The surface covered by this nanobody belongs to a DUF3888 domain-containing protein from Thermoactinomycetaceae. It takes in a tyrosine on a helix, aromatic side chains on strands, and loops that present a threonine, a leucine, a proline and an aspartate.

Target sequence: MKHKFILYILCCLMLFTTTGFSHPSQIPNQEYLHERALIGTLSPSIYNAIAGYYGSTKLFDSEKMISVEQSPAGSNIYIVKVQVTTFEGPQNPPYGIETVTLRVGFQGITVINFQHRDKA

Starting nanobody: EVQLVESGGGLVQPGRSLTLSCAASGSIFGLNIMGWYRQAPGKQRELVAAISYGGPVYADSVKGRFTISRDNAKNSIYLQMNSLRPEDTALYYCARVRASIEKSDYWGQGTQVTVSS

Modelled complex:
């Protein structure tokens, strides 16, 4: 029993060390692609929310999905939070961090909250 | 690989107009922010105008004088520069606009605009 256990530990260690010679695959997973596609469909609503806050069009990038939750639980209504970085130019701070909260369902997309903070 | 080519620069007198063009060799324009930067001798490259799905934005120094436009079918953006001033003298670049200039990419070689009498 001890010899078989020691052999299994050594075998696991050898497998661990051999995987240390190669890097993980660079192929994007489906979850990432679905997230990027969802953000793409939300983009018009995000643009409108940002323009509504600033009173004019602002540039933004670095879109990040913060959360997706059902509300109510088990419904076909989703509360989605997306965070972006707003800017006026590469050499012209301040940058802003904007969190847009959207309700997504069969009747469409509605912005239900907007939070701004200055990027430190 | 995407290449951007600027054209339309030249020497003009103050108060005159120029139109700059930027054409892409590939399909980059879609949802990307495209824009014009300029760099005068001894100065840092600065954003002049950009155009997103939300519409155009301008540097304060050019508002009311410059107009950016986009033609996605031609993979092109344009900069109409009216009421040119000597301080508009610079090498003008087209690029994909990002939050920092280090992330901005697909730079062209630029087109020179010189405004002098």
């Amino acid at each position: 029993m001890k010899h078989k256990f020691i052999l299994y530990i050594l075998c696991c260690l050898m497998l661990f060390t051999t995987t240390g010679f190669s890097h993980p695959s660079q192929i994007p997973n489906q979850e990432y692609l679905h997230e990027r596609a969802l953000i793409g469909t939300l983009s018009p609503s995000i643009y409108n929310a940002i323009a509504g806050y600033y009173g004019s069009t602002k540039l933004f990038d670095s879109e990040k999905m913060i959360s997706v939750e059902q509300s109510p639980a088990g419904s076909n209504i989703y509360i989605v939070k997306v965070q972006v970085t707003t800017f006026e130019g590469p050499q012209n701070p301040p940058y802003g961090i904007e969190t847009v909260t959207l309700r997504v369902g069969f009747q469409g997309i509605t912005v239900i909250n907007f939070q701004h903070r200055d990027k430190a | 690989e995407v290449q951007l080519v600027e054209s339309g620069g030249g020497l003009v007198q103050p108060g005159r107009s120029l139109t700059l063009s930027c054409a892409a060799s590939g399909s980059i324009f879609g949802l990307n922010i495209m824009g014009w930067y300029r760099q005068a001798p001894g100065k840092q490259r600065e954003l002049v105008a950009a155009i997103s799905y939300g519409g155009p934005v301008y540097a304060d120094s050019v508002k009311g004088r410059f107009t950016i436009s986009r033609d996605n079918a031609k993979n092109s953006i344009y900069l109409q520069m009216n009421s040119l001033r000597p301080e508009d003298t610079a090498l003008y670049y087209c690029a994909r606009v990002r939050a920092s200039i280090e992330k901005s990419d697909y730079w062209g070689q630029g087109t020179q605009v010189t405004v002098s009498s």

All structures and changes in binding described here come from computation, and none has been measured. Residues are numbered sequentially along each chain, not by an antibody scheme. Target residues are always labelled as such; all others belong to the binder.

## Mutant 1: Ser52Asp

Ser52, in CDR2, rests against target Tyr47. Replacing it with aspartate is predicted to diminish binding sharply. The model finds no reliable placement for this mutant, so there are no new contacts to interpret. A larger, charged group may be hard to fit beside the aromatic ring. The starting design remains the running best.

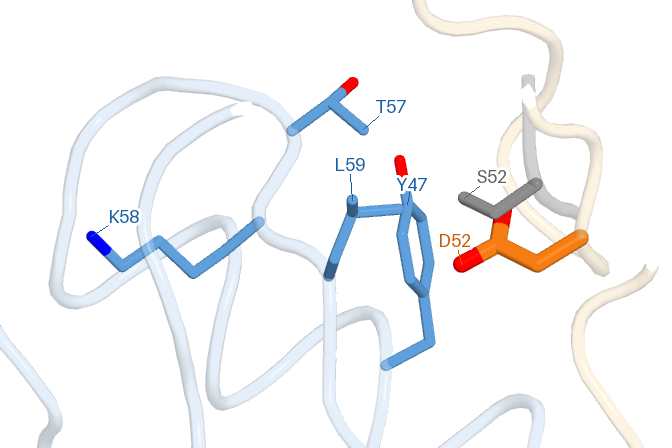
Ser52Asp, with the old side chain in gray, the new one in orange, and target Tyr47, Thr57, Lys58 and Leu59 in blue. Here and below, any dashes link polar atoms that lie close in one sampled model; some don't hold up in repeat predictions, and the text doesn't count them.

## Mutant 2: Ala50Phe

Ala50 in CDR2 touches target Leu59, and this mutation adds a phenyl ring to its methyl group. The change is predicted to be very harmful, and the complex becomes uncertain. Phenylalanine and leucine are chemically compatible, so lack of room is the likelier problem.

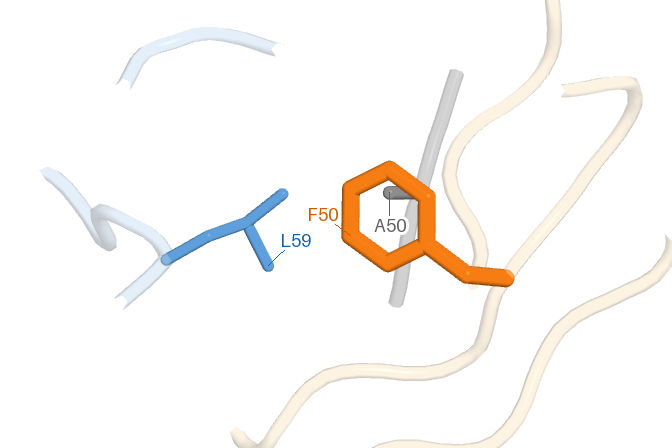
Ala50Phe beside target Leu59.

## Mutant 3: Ser52Arg

The serine against target Tyr47 now becomes a long, positively charged arginine. By the model, the mutant is far less likely to bind, and it has no dependable pose. Since both charges fare badly, the site may object to their size or to burying a charge of either sign.

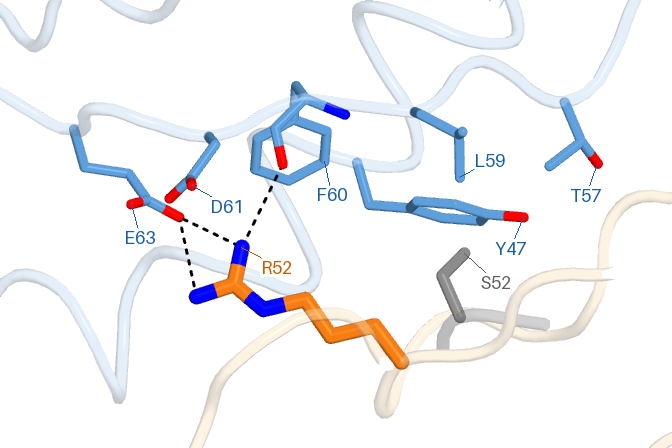
Ser52Arg among target Tyr47, Thr57, Leu59, Phe60, Asp61 and Glu63.

## Mutant 4: Ile33Val

Ile33 in CDR1 leans on target Leu59; valine keeps its branched shape but is one carbon shorter. Binding is predicted to diminish. No clear binding mode emerges, but the result suggests that this side chain needs length to reach the target.

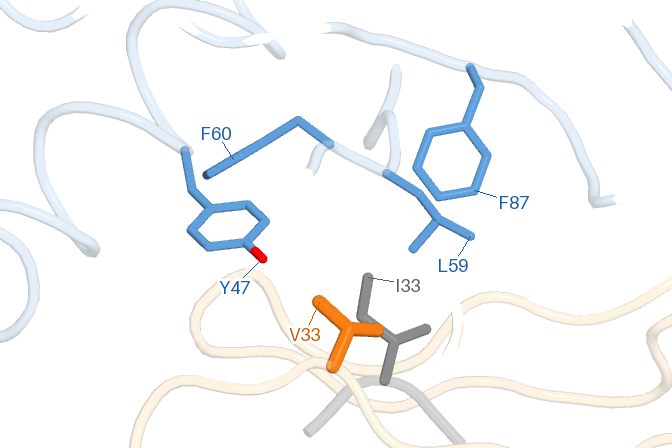
Ile33Val with target Tyr47, Leu59, Phe60 and Phe87.

## Mutant 5: Gly55Ile

Gly55 in CDR2 only grazes target Thr57. Putting isoleucine here is predicted to be harmful, and the binder's position is left in doubt. So slight an original contact does not explain the loss. Perhaps the loop needs backbone angles that glycine adopts easily and isoleucine does not.

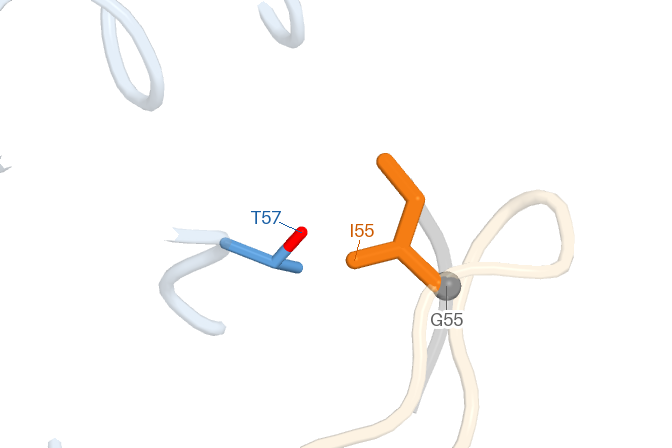
Gly55Ile, laid onto the earlier design's pose, near target Thr57.

## Mutant 6: Tyr53Glu

Tyr53 in CDR2 lies against target Tyr47. Exchanging its ring for an acidic glutamate is predicted to be harmless but brings no gain, so the mutation is not kept. Glu53 still touches target Tyr47 and forms a hydrogen bond to target Ser43, which may offset the loss of aromatic surface.

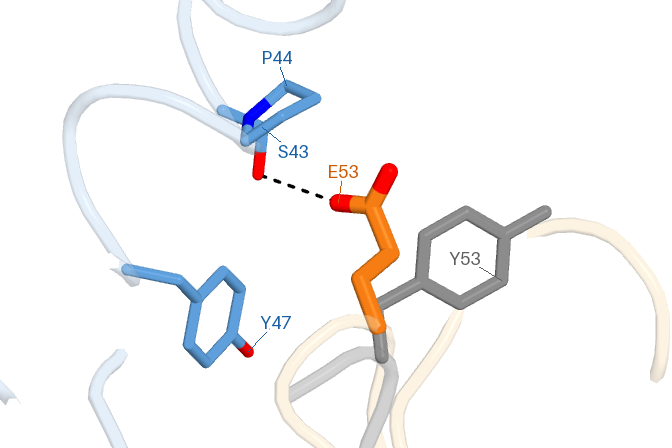
Tyr53Glu facing target Ser43, Pro44 and Tyr47.

## Mutant 7: Val57Ser

Val57 in CDR2 contacts both target Thr57 and target Leu59. With a small, polar serine in its place, the nanobody is less likely to bind, by the model, and cannot be placed with confidence. The valine probably supplies nonpolar cover that a hydroxyl cannot replace.

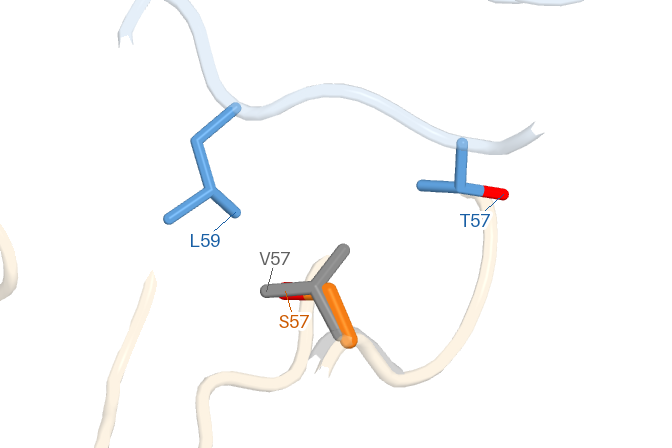
Val57Ser, superimposed on the earlier design's pose, with target Thr57 and Leu59.

## Mutant 8: Ala50Thr

Threonine adds a methyl and a hydroxyl to the alanine that meets target Leu59. This is predicted to diminish binding greatly, and no trustworthy complex results. Taken with Ala50Phe, it points to a space too tight for even modest growth.

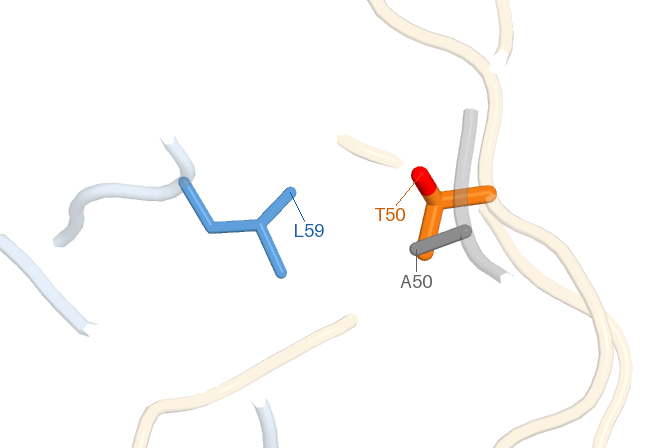
Ala50Thr next to target Leu59.

## Mutant 9: Ala99Pro

Ala99 in CDR3 touches target Phe87, while its backbone forms hydrogen bonds to target Asp61 and target Tyr95. Proline at this position is predicted to be harmful. The pose is unresolved, but chemistry offers a plausible cause: proline has no backbone NH to donate to a hydrogen bond, and its ring restricts the shape of the loop.

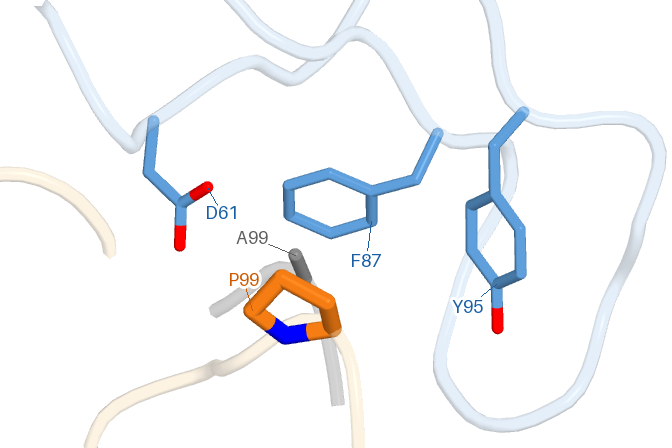
Ala99Pro with target Asp61, Phe87 and Tyr95.

## Mutant 10: Ile33Gln

The CDR1 isoleucine on target Leu59 gives way to glutamine, which is longer and ends in an amide. The mutation is predicted to boost binding and becomes part of the running best.

Gln33 retains the contact with target Leu59 and adds hydrogen bonds to target Tyr47 and the backbone of target Phe60. Its neighbour Asn32 also gains a hydrogen bond to target Tyr47. Glutamine's methylene groups seem to take over the packing while its tip reaches polar partners, which neither isoleucine nor the shorter valine can bond to.

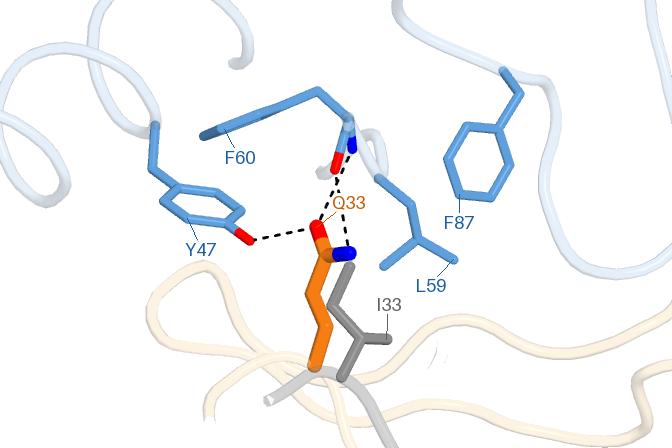
Ile33Gln among target Tyr47, Leu59, Phe60 and Phe87.

## Mutant 11: Tyr53Arg

In the design carrying Gln33, Tyr53 touches target Pro44 as well as target Tyr47. A change to arginine leaves predicted binding about the same, and tyrosine stays. Arg53 keeps both contacts. As glutamate is also tolerated, charge appears to matter little here.

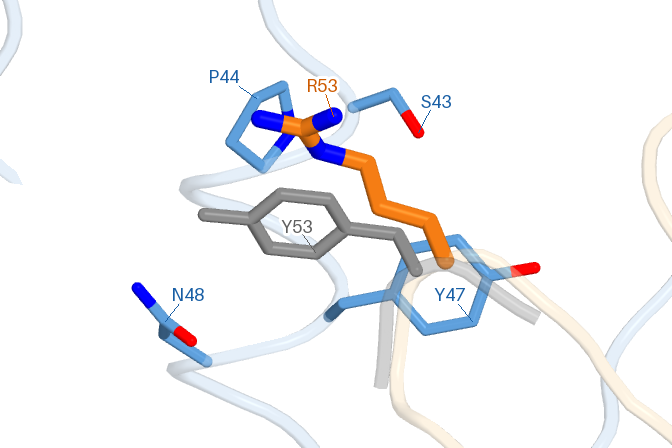
Tyr53Arg alongside target Ser43, Pro44, Tyr47 and Asn48.

## Mutant 12: Ser52Ile

This mutation offers target Tyr47 a hydrophobic isoleucine in place of Ser52. The model makes the mutant much less likely to bind and settles on no firm pose. Isoleucine is uncharged, so excess bulk becomes the simplest explanation that also covers aspartate and arginine.

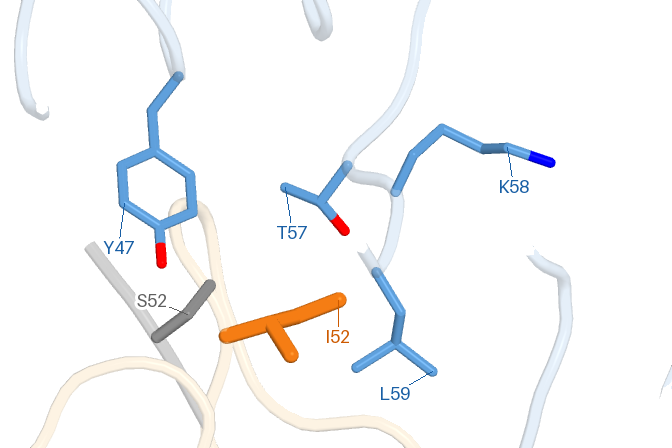
Ser52Ile with target Tyr47, Thr57, Lys58 and Leu59.

## Mutant 13: Ala99Ile

In the running best, Ala99 contacts target Phe87 and makes a backbone hydrogen bond to target Asp61. Enlarging it to isoleucine is predicted to be helpful, and Ile99 is carried forward with Gln33.

The bond to target Asp61 survives, and the new residue nestles against target Asp61, Thr85, Phe87 and Tyr95. A hydrogen bond appears between its backbone and that of target Gln91, and Asn32 now also packs against target Tyr47. Isoleucine probably fills space over the target's strands that alanine leaves empty, while keeping the backbone NH that proline lacks.

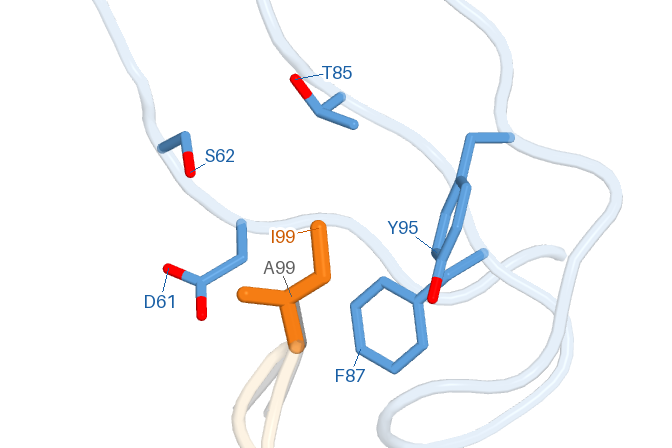
Ala99Ile among target Asp61, Ser62, Thr85, Phe87 and Tyr95.

## Mutant 14: Gly54Ala

Gly54 in CDR2 uses its backbone to form a hydrogen bond with target Thr57. Adding a methyl group is predicted to be harmless, though not helpful, and the running best is unchanged.

Ala54 keeps that bond and touches target Tyr47, while Leu31 picks up target Pro44 and Tyr53 picks up target Asn48. However, Asn32 and Gln33 both lose their hydrogen bonds to target Tyr47, and Asn32 loses its packing there too. The gains and losses may simply cancel.

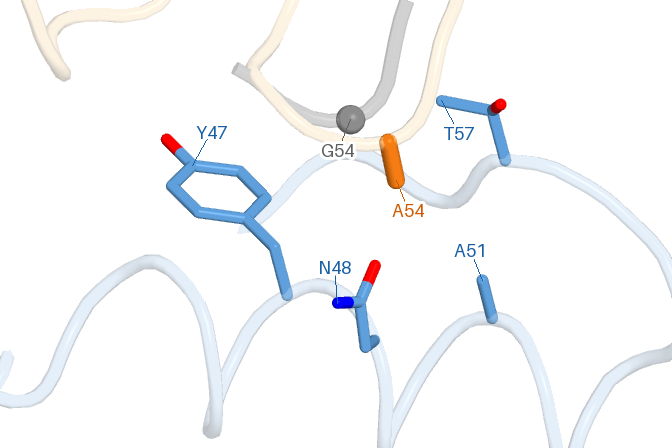
Gly54Ala near target Tyr47, Asn48, Ala51 and Thr57.

## Mutant 15: Tyr53Ile

The tyrosine lying on target Pro44 and target Tyr47 is replaced by a more compact, aliphatic isoleucine. By the model, this nanobody is more likely to bind, so Ile53 joins Gln33 and Ile99 in the running best.

Ile53 holds both contacts and adds target Ser43, although Asn32 no longer packs against target Tyr47. A branched nonpolar side chain may match this stretch of helix more closely than tyrosine, glutamate or arginine does.

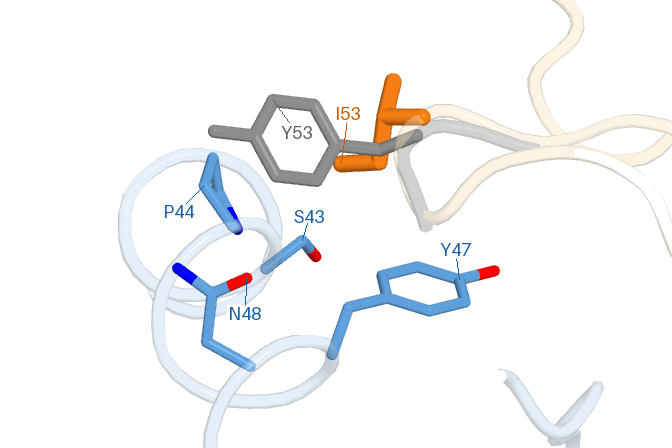
Tyr53Ile facing target Ser43, Pro44, Tyr47 and Asn48.

## Mutant 16: Ser52Asp in a new background

Ser52 still rests on target Tyr47, and aspartate is now tried alongside Gln33, Ile53 and Ile99. It is again predicted to be very harmful.

This time the contacts can be examined. Asp52 touches target Tyr47 and forms a hydrogen bond with it, but Asn32 loses its own bond to that tyrosine, and the binder's Ala59 parts from target Pro90. The new bond probably cannot pay for crowding the site and stripping water from a carboxylate.

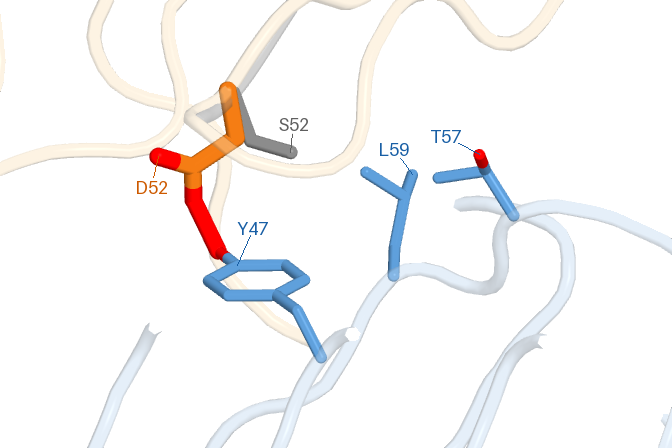
Ser52Asp with target Tyr47, Thr57 and Leu59.

## Mutant 17: Ser52Thr

Threonine preserves the hydroxyl of Ser52, beside target Tyr47, and adds one methyl group. Binding is predicted to diminish, though less severely than with the other replacements at this position.

Thr52 stays on target Tyr47, but the surrounding interface shifts. Asn32 loses its hydrogen bond to that residue, Ala50 leaves target Leu59, and Ile53 leaves target Ser43. Framework Tyr37 meets target Pro90 and Val97 meets target Leu59, while Arg96 comes close to the like charge of target Arg36. Even one extra methyl seems enough to disturb the fit.

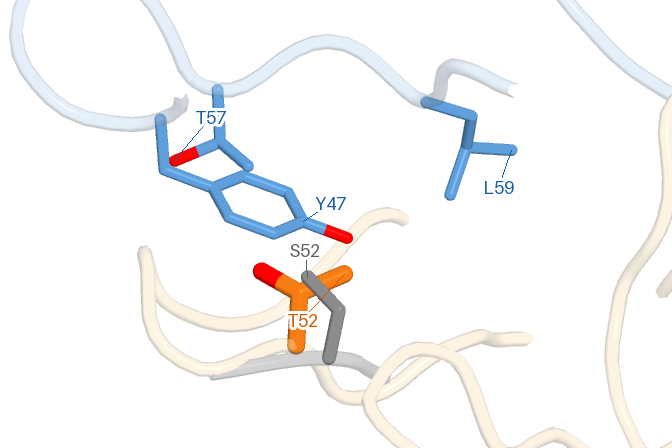
Ser52Thr beside target Tyr47, Thr57 and Leu59.

## Mutant 18: Arg98Trp

Arg98 in CDR3 lies against target Asp61 and forms a salt bridge with it. A large drop in binding is predicted when tryptophan takes its place, and no convincing arrangement of the two chains is found. The mutation removes the positive charge, and the broad, rigid ring may also fit poorly where a flexible chain once lay.

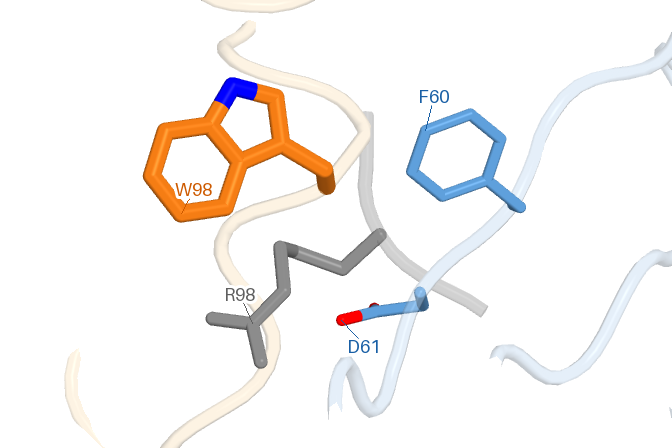
Arg98Trp, overlaid on the earlier design's pose, with target Phe60 and Asp61.

## Mutant 19: Arg98Gly

Here the side chain paired with target Asp61 is removed altogether. The mutation is predicted to be harmful, although less so than Arg98Trp, and arginine stays.

Gly98 makes only glancing contact with target Asp61, Phe87 and Pro90. Tyr37 and Ile101 reach target Pro90 as Ala59 loses it, and Ile99 forms a backbone hydrogen bond with target Gln91. These additions apparently do not replace the salt bridge. Both mutations at this position sacrifice that bridge, but glycine may escape a further penalty for bulk.

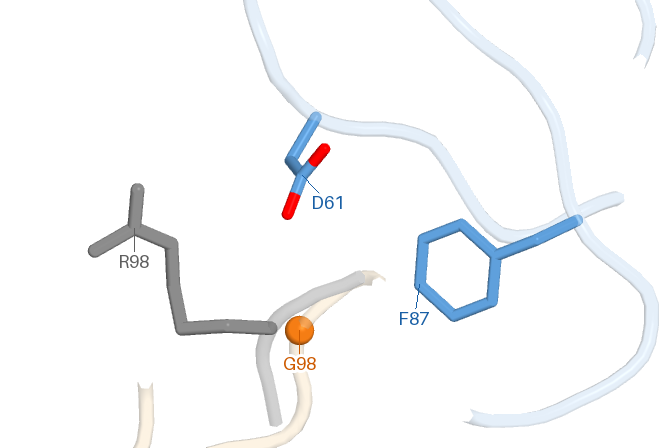
Arg98Gly near target Asp61 and Phe87.

## What this target asks of a binder

The best design overall combines Ile33Gln, Tyr53Ile and Ala99Ile, one mutation in each CDR. By the model, it is far more likely to bind than the starting nanobody, and its interface is predicted with confidence.

Final nanobody: EVQLVESGGGLVQPGRSLTLSCAASGSIFGLNQMGWYRQAPGKQRELVAAISIGGPVYADSVKGRFTISRDNAKNSIYLQMNSLRPEDTALYYCARVRISIEKSDYWGQGTQVTVSS

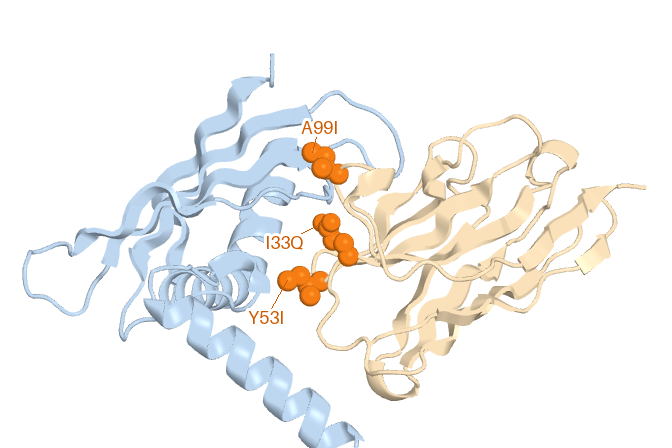
The whole final complex, with the target in pale blue, the binder in pale orange, and the side chains that differ from the start as orange spheres.

The modelled interface centres on target Tyr47, Leu59, Asp61 and Phe87. At binder position 33, the predictions favor glutamine, which can cover target Leu59 while forming hydrogen bonds to target Tyr47 and the backbone of target Phe60; Asn32 adds its own bond to the tyrosine. They favor isoleucine at 53, against the target's helix, although either charge is tolerated there. In CDR3 they favor arginine at 98, paired with target Asp61, and isoleucine at 99, spread over target Thr85, Phe87 and Tyr95, with Val97 also touching the phenylalanine.

Much of CDR2 is best left as it is, according to the model: alanine at 50, serine at 52, glycine at 55 and a nonpolar valine at 57, with either glycine or alanine providing the backbone hydrogen bond at 54. The predictions argue against enlarging positions 50, 52 or 55, trimming the side chains at 33 or 57, giving up the arginine at 98, and placing proline at 99.